Side-chain substitutions in a minibinder against AF_1993

The target was the uncharacterized protein AF_1993 from Archaeoglobus fulgidus.

Target sequence: NYYYEANYDKELVAYDEGVFNDRVHFTSELLGPGTYRIIAGGTGIVEDIEIIDRSGNVVAKHEDTTNLLYGSSNSFVVRVNYAPPNPGEEYEATIEIYRYVEK

Starting binder sequence: SKVVIVIIIEADSIEEAVRLIEEILDFAMELARKLGIDFKWRMKIEDGTIEIEIFVEAEDPEVAREFAKKIEQLAREIADQMGVKVEIVIIVGEDPEEALELAERAYELARRLREE

In silico complex, binder last:
């Protein structure tokens, strides 16, 4: 983790934020091959971070972290699913996606 | 065919672990290009350990298995050269959820063994 921060620059490739009271998702543009940091935040519940291939198929689902260090040899899309902490409760949701690039 | 390669790395420093991972990924990118396949990976960093999960899907099961075998061979060779301990589990399955679950069980077993 520290090695990447010390030896690579981070390029912000996706960012979004909003306030919601129901389930929502954020879906990125198609991302190219590489190593990425995907950070889902806010005051809501992050249910999962899904990886979607170019055909629209969900090929992976990450439910155990909101700060995912992920890579791919081919293009992919990220979808993050959010839920209110309690039914109807207003919450904030944020998504940041960085690509690591050589300095 | 679907293959998951789980590599658990116990090194003296994160720098050593990441160096091992980068050599593995560089090789994997070249091999994948030669074999005409794609792969993905995920890294998990916990106290004193780093895990990399490599996911590959190939039409030909022999290609997926060749990829996994060569990755394992390289990982063990580099780890031996660096003096770094690795545990490697290869899971072959048609159900990606089952493959990931088996990999998680293997990881937990390896972790318990290291705590002694």

All structures and outcomes described here were predicted by computation, and none was measured.

1. The first candidate carried I21A/M43F. Binder Ile21, in helix 1, had no lasting target contact, while Met43, in strand 2, touched target Tyr4 and Leu69 and shared a backbone hydrogen bond with the latter. Following I21A/M43F, the binder was predicted to bind far less tightly, and the starting design remained the parent sequence. No reliable bound arrangement emerged. Alanine may have left a cavity, or the rigid phenyl ring may have crowded the strand pairing.

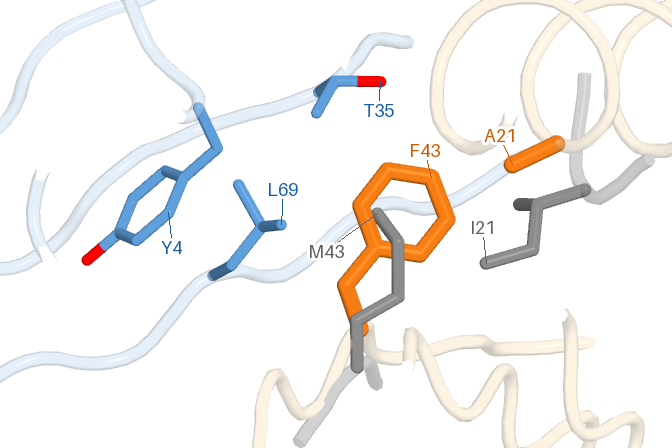
M43F and I21A near target Tyr4, Thr35 and Leu69, with old side chains in gray, new ones in orange and target residues in blue. The close-ups each come from a single predicted structure, whose polar contacts are dashed; the text follows the consensus of the predictions, so the two can differ.

2. I21M/K40V changed binder Ile21 along with Lys40, which lay in strand 2 against target Val59, Tyr70 and Ser72 and hydrogen-bonded to that serine. With this pair introduced, predicted binding held about steady, and the parent sequence was kept. Met21 and binder Ile45 now reached target Tyr4, whereas Val40 gave up Val59 and the hydrogen bond. The gains and losses may have cancelled.

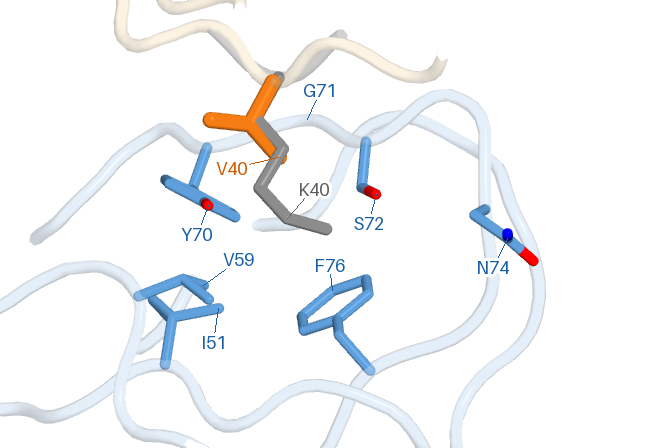
K40V with target residues including Val59, Tyr70 and Ser72.

3. I21L/D26H altered two helix 1 residues, neither in regular contact with the target. This form of the binder was predicted to grip more tightly and became the parent sequence. Neither new side chain made a persistent contact, but binder Ile45 gained contacts with target Tyr4 and Leu69. The benefit was perhaps indirect, through helix packing or removal of a negative charge, and could not be assigned to either substitution.

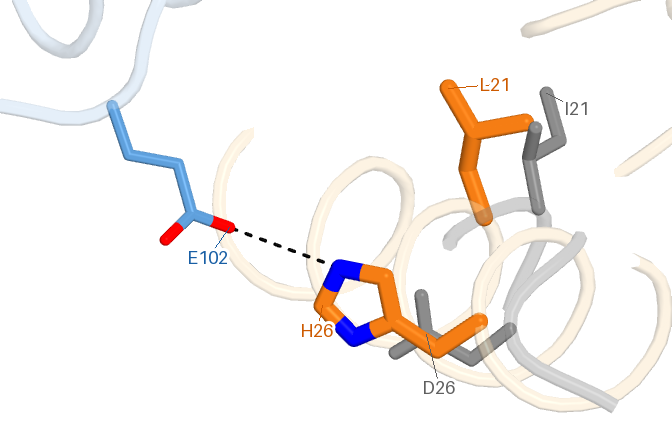
I21L and D26H, shown with target Glu102.

4. H26D/I37F restored the binder's aspartate in helix 1 and replaced its loop residue Ile37. Neither old residue consistently touched the target. The pair was predicted to disfavor complex formation strongly and was dropped. The binder could not be placed with confidence. Since the starting design had accommodated Asp26, the bulky Phe37 was a plausible cause, though this candidate did not isolate it.

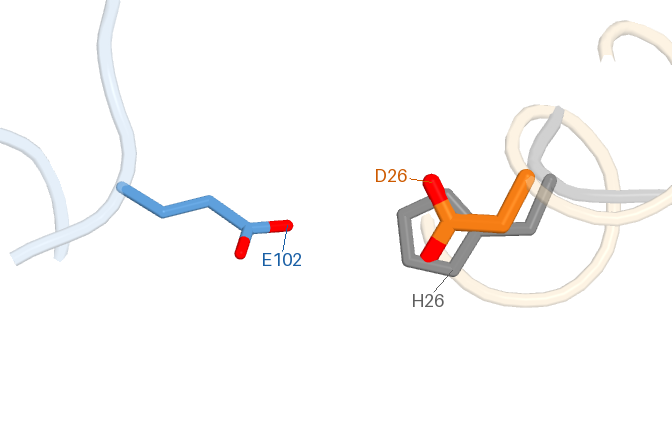
H26D, shown with target Glu102.

5. W41D replaced a strand 2 tryptophan that rested against target Gly34, Thr35, Gly71 and Ser72 and paired its backbone with Gly71. With W41D on the binder, computed binding was far down against the parent sequence, which was retained. The complex had no dependable geometry. Glycines leave room for a broad ring to lie against the backbone, and a small, charged aspartate with little preference for strands probably could not cover that surface.

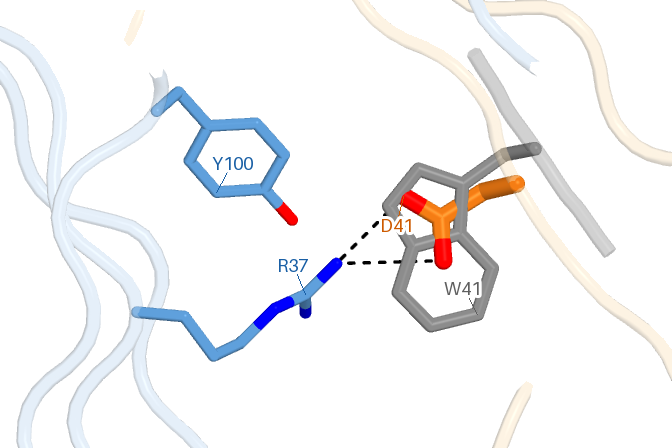
W41D, with the parent binder overlaid on the candidate's pose and target Arg37 and Tyr100 drawn.

6. I37V removed a single carbon from the binder's loop isoleucine, which had no stable partner on the target. Following I37V, the binder was expected to bind far less tightly, and the substitution was discarded. Its position on the target was uncertain, and contacts did not explain why. Together with the Phe37 candidate, this suggested that the binder's own fold might need a close fit here.

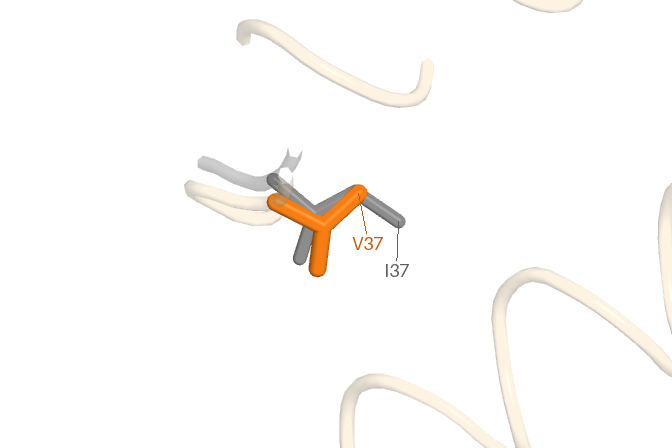
I37V, with no target residue near enough to be drawn.

7. H26E placed an acid at binder His26, which made no sustained target contact. Introducing it gave much looser predicted binding, so histidine stayed. No trustworthy complex was obtained. Repulsion from nearby target Glu102 was one possibility, but charge alone seemed insufficient because the starting design had tolerated aspartate. Glutamate's longer reach may have mattered.

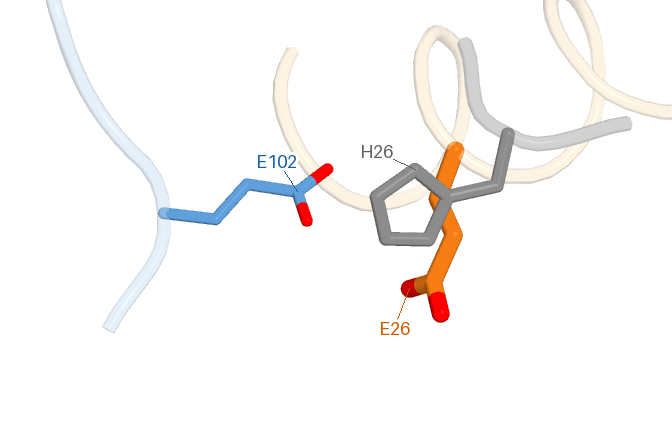
H26E, shown with target Glu102.

8. M43I changed the strand 2 methionine, which in this parent touched target Leu69 and hydrogen-bonded to it backbone to backbone. The M43I form gripped the target far more tightly in the prediction and became the parent sequence. Ile43 made the same contacts, so these did not account for the gain. Isoleucine is branched at its beta carbon, favors strands and is less flexible than methionine, so it may have steadied the existing pairing.

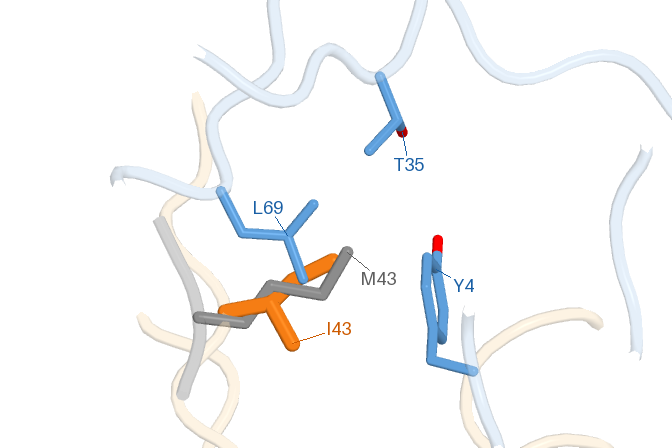
M43I beside target Tyr4, Thr35 and Leu69.

9. E22F/K40F replaced binder Glu22, a helix 1 residue that touched and hydrogen-bonded to target Tyr8, and Lys40, which met target Val59, Tyr70 and Ser72. The pair was predicted to leave complex formation essentially unaffected and was not carried forward. Phe22 lay against target Tyr4 and Tyr8, Phe40 added target Ile51 and Phe76, and binder Asp38 formed a salt bridge with target Arg54. The loss of hydrogen bonds from binder position 22 to target Tyr8, and from binder Arg42 to target His62, may have offset these gains.

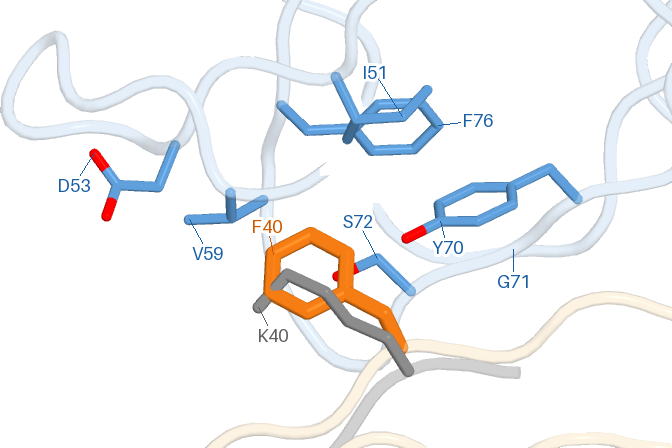
K40F with target residues including Ile51, Val59, Tyr70 and Phe76.

10. R42H/I45S altered two residues of strand 2. Binder Arg42 formed a salt bridge with target Asp64, hydrogen-bonded to His62 and touched Leu68, while binder Ile45 met target Tyr4. With R42H/I45S on the binder, predicted binding was sharply down, and the parent sequence stood. No convincing binding mode was found. A shorter, mostly neutral histidine probably could not keep the salt bridge, and serine offered little nonpolar surface. Either loss could have been responsible.

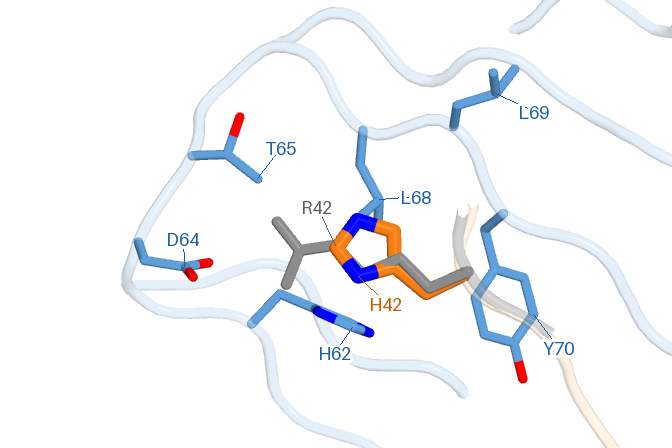
R42H with target residues including His62, Asp64 and Leu68.

11. F39I/K40Y changed neighbors in strand 2. Binder Phe39 touched target Ser73 and bonded to it through the backbone, and binder Lys40 still lay across target Val59, Tyr70 and Ser72. Following F39I/K40Y, the binder was predicted to bind more tightly, and it became the parent sequence. Ile39 added a backbone hydrogen bond to target Ser72, and Tyr40 extended to target Ile51. Binder Arg42 gained target Tyr70, while binder Met29 lost target Ser73. A strand-favoring residue beside a ring covering a nonpolar patch was a plausible explanation. Neither substitution was tested alone, however, and the earlier candidate with a ring at position 40 had brought no net gain.

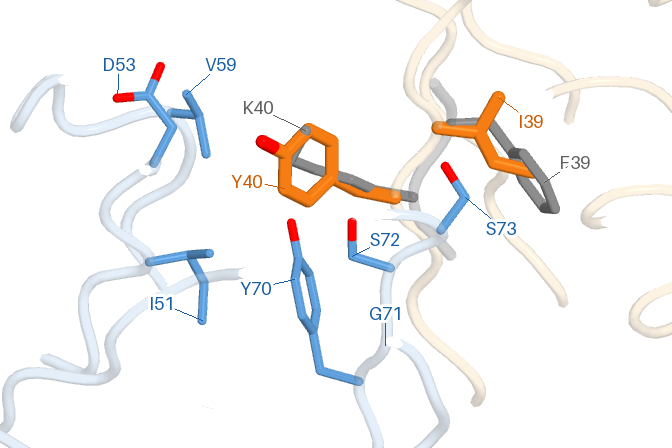
K40Y and F39I with target residues including Ile51, Val59, Tyr70, Ser72 and Ser73.

12. E22Y/F55I replaced binder Glu22, still hydrogen-bonded to target Tyr8, and Phe55 in strand 3, which only grazed target Tyr70. When these were introduced, modelled binding stayed about level, and neither was kept. Tyr22 touched target Tyr4, Asn7 and Tyr8 and hydrogen-bonded to the Tyr4 backbone, while Ile55 just brushed target Val59. Binder Glu57 came close to the similarly charged target Asp53. That repulsion and the lost bond to Tyr8 may have balanced the new contacts.

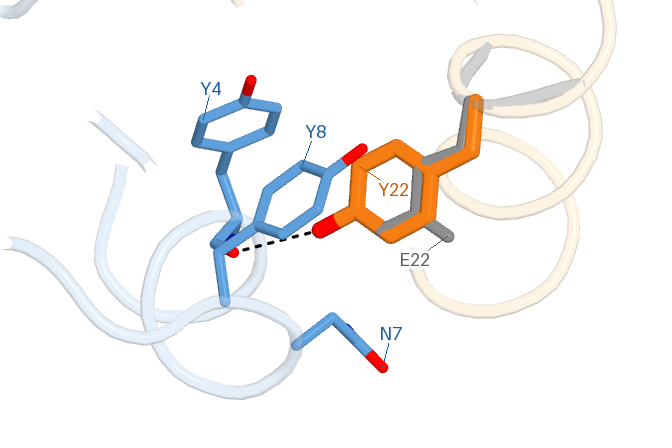
E22Y beside target Tyr4, Asn7 and Tyr8.

13. I14F enlarged a helix 1 residue that leaned on target Tyr3. The I14F form was expected to grip about as tightly as the parent sequence, which was retained. Phe14 kept that contact, and binder Val18 and Leu21 also reached Tyr3. However, binder Ile45 lost target Tyr4, and binder Glu22 approached another acid, target Glu102. The ring apparently redistributed contacts without a net benefit.

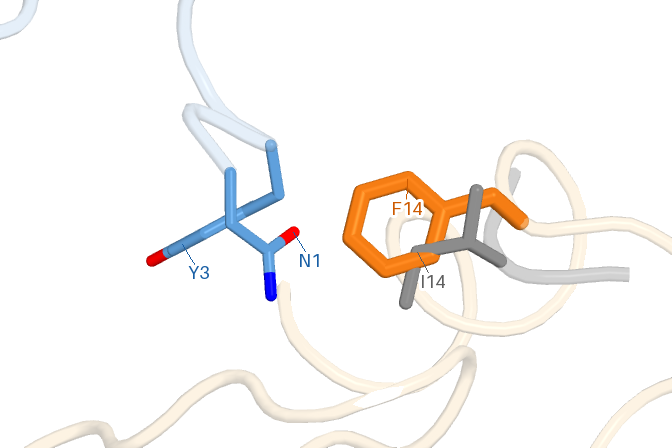
I14F beside target Asn1 and Tyr3.

14. I45Y/E57W replaced binder Ile45, which touched target Tyr4, and Glu57 in strand 3, which skimmed target Val59. The pair was predicted to leave complex formation about unchanged and was not adopted. Tyr45 found no consistent partner, and Trp57 remained marginal to Val59. Contacts shifted elsewhere: binder Glu15 and Val18 gained some, while Ile14, Leu21 and Ile39 lost some. The larger rings presumably buried too little target surface to help.

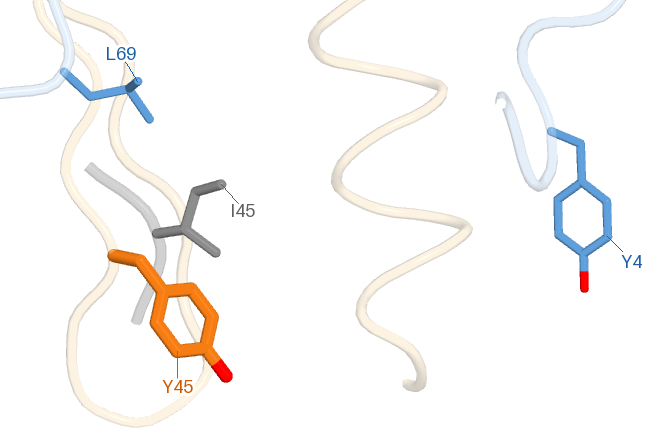
I45Y, shown with target Tyr4 and Leu69.

The best design overall was candidate 11, which carried I21L/D26H/F39I/K40Y/M43I. Its interface was modelled with confidence, and its predicted binding was far better than that of the starting design.

Final binder sequence: SKVVIVIIIEADSIEEAVRLLEEILHFAMELARKLGIDIYWRIKIEDGTIEIEIFVEAEDPEVAREFAKKIEQLAREIADQMGVKVEIVIIVGEDPEEALELAERAYELARRLREE

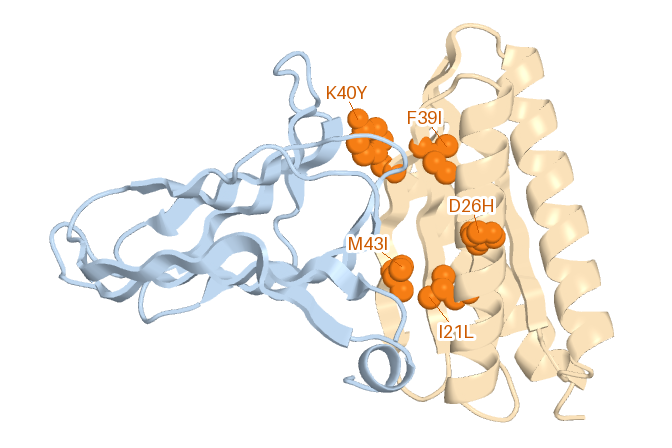
The whole final complex, with the target in pale blue, the binder in pale orange and side chains that differ from the start as orange spheres.

For this target, the predictions favored a binder whose strand 2 paired through the backbone at positions 39, 41 and 43 with target Ser73, Gly71 and Leu69. Isoleucine at 43 was the clearest single gain, and isoleucine at 39 helped in combination with tyrosine at 40, which covered target Ile51, Val59 and Tyr70. The favored strand also kept a broad tryptophan at 41 over the target's glycines, a long, positive arginine at 42 for target His62 and Asp64, and a hydrogen-bonding aspartate at 38 for target Asn74. Nonpolar binder residues at 14, 18, 21 and 45 met the target helix around Tyr3 and Tyr4, while binder Glu22 bonded to target Tyr8.

The predictions argued against aspartate at binder position 41, glutamate in place of His26 and resizing Ile37, although the last two positions made no steady target contact. They also disfavored I21A/M43F and R42H/I45S as pairs. Candidates with added rings at 14, 22, 45 or 57 gained nothing overall, so more aromatic surface did not by itself mean tighter predicted binding.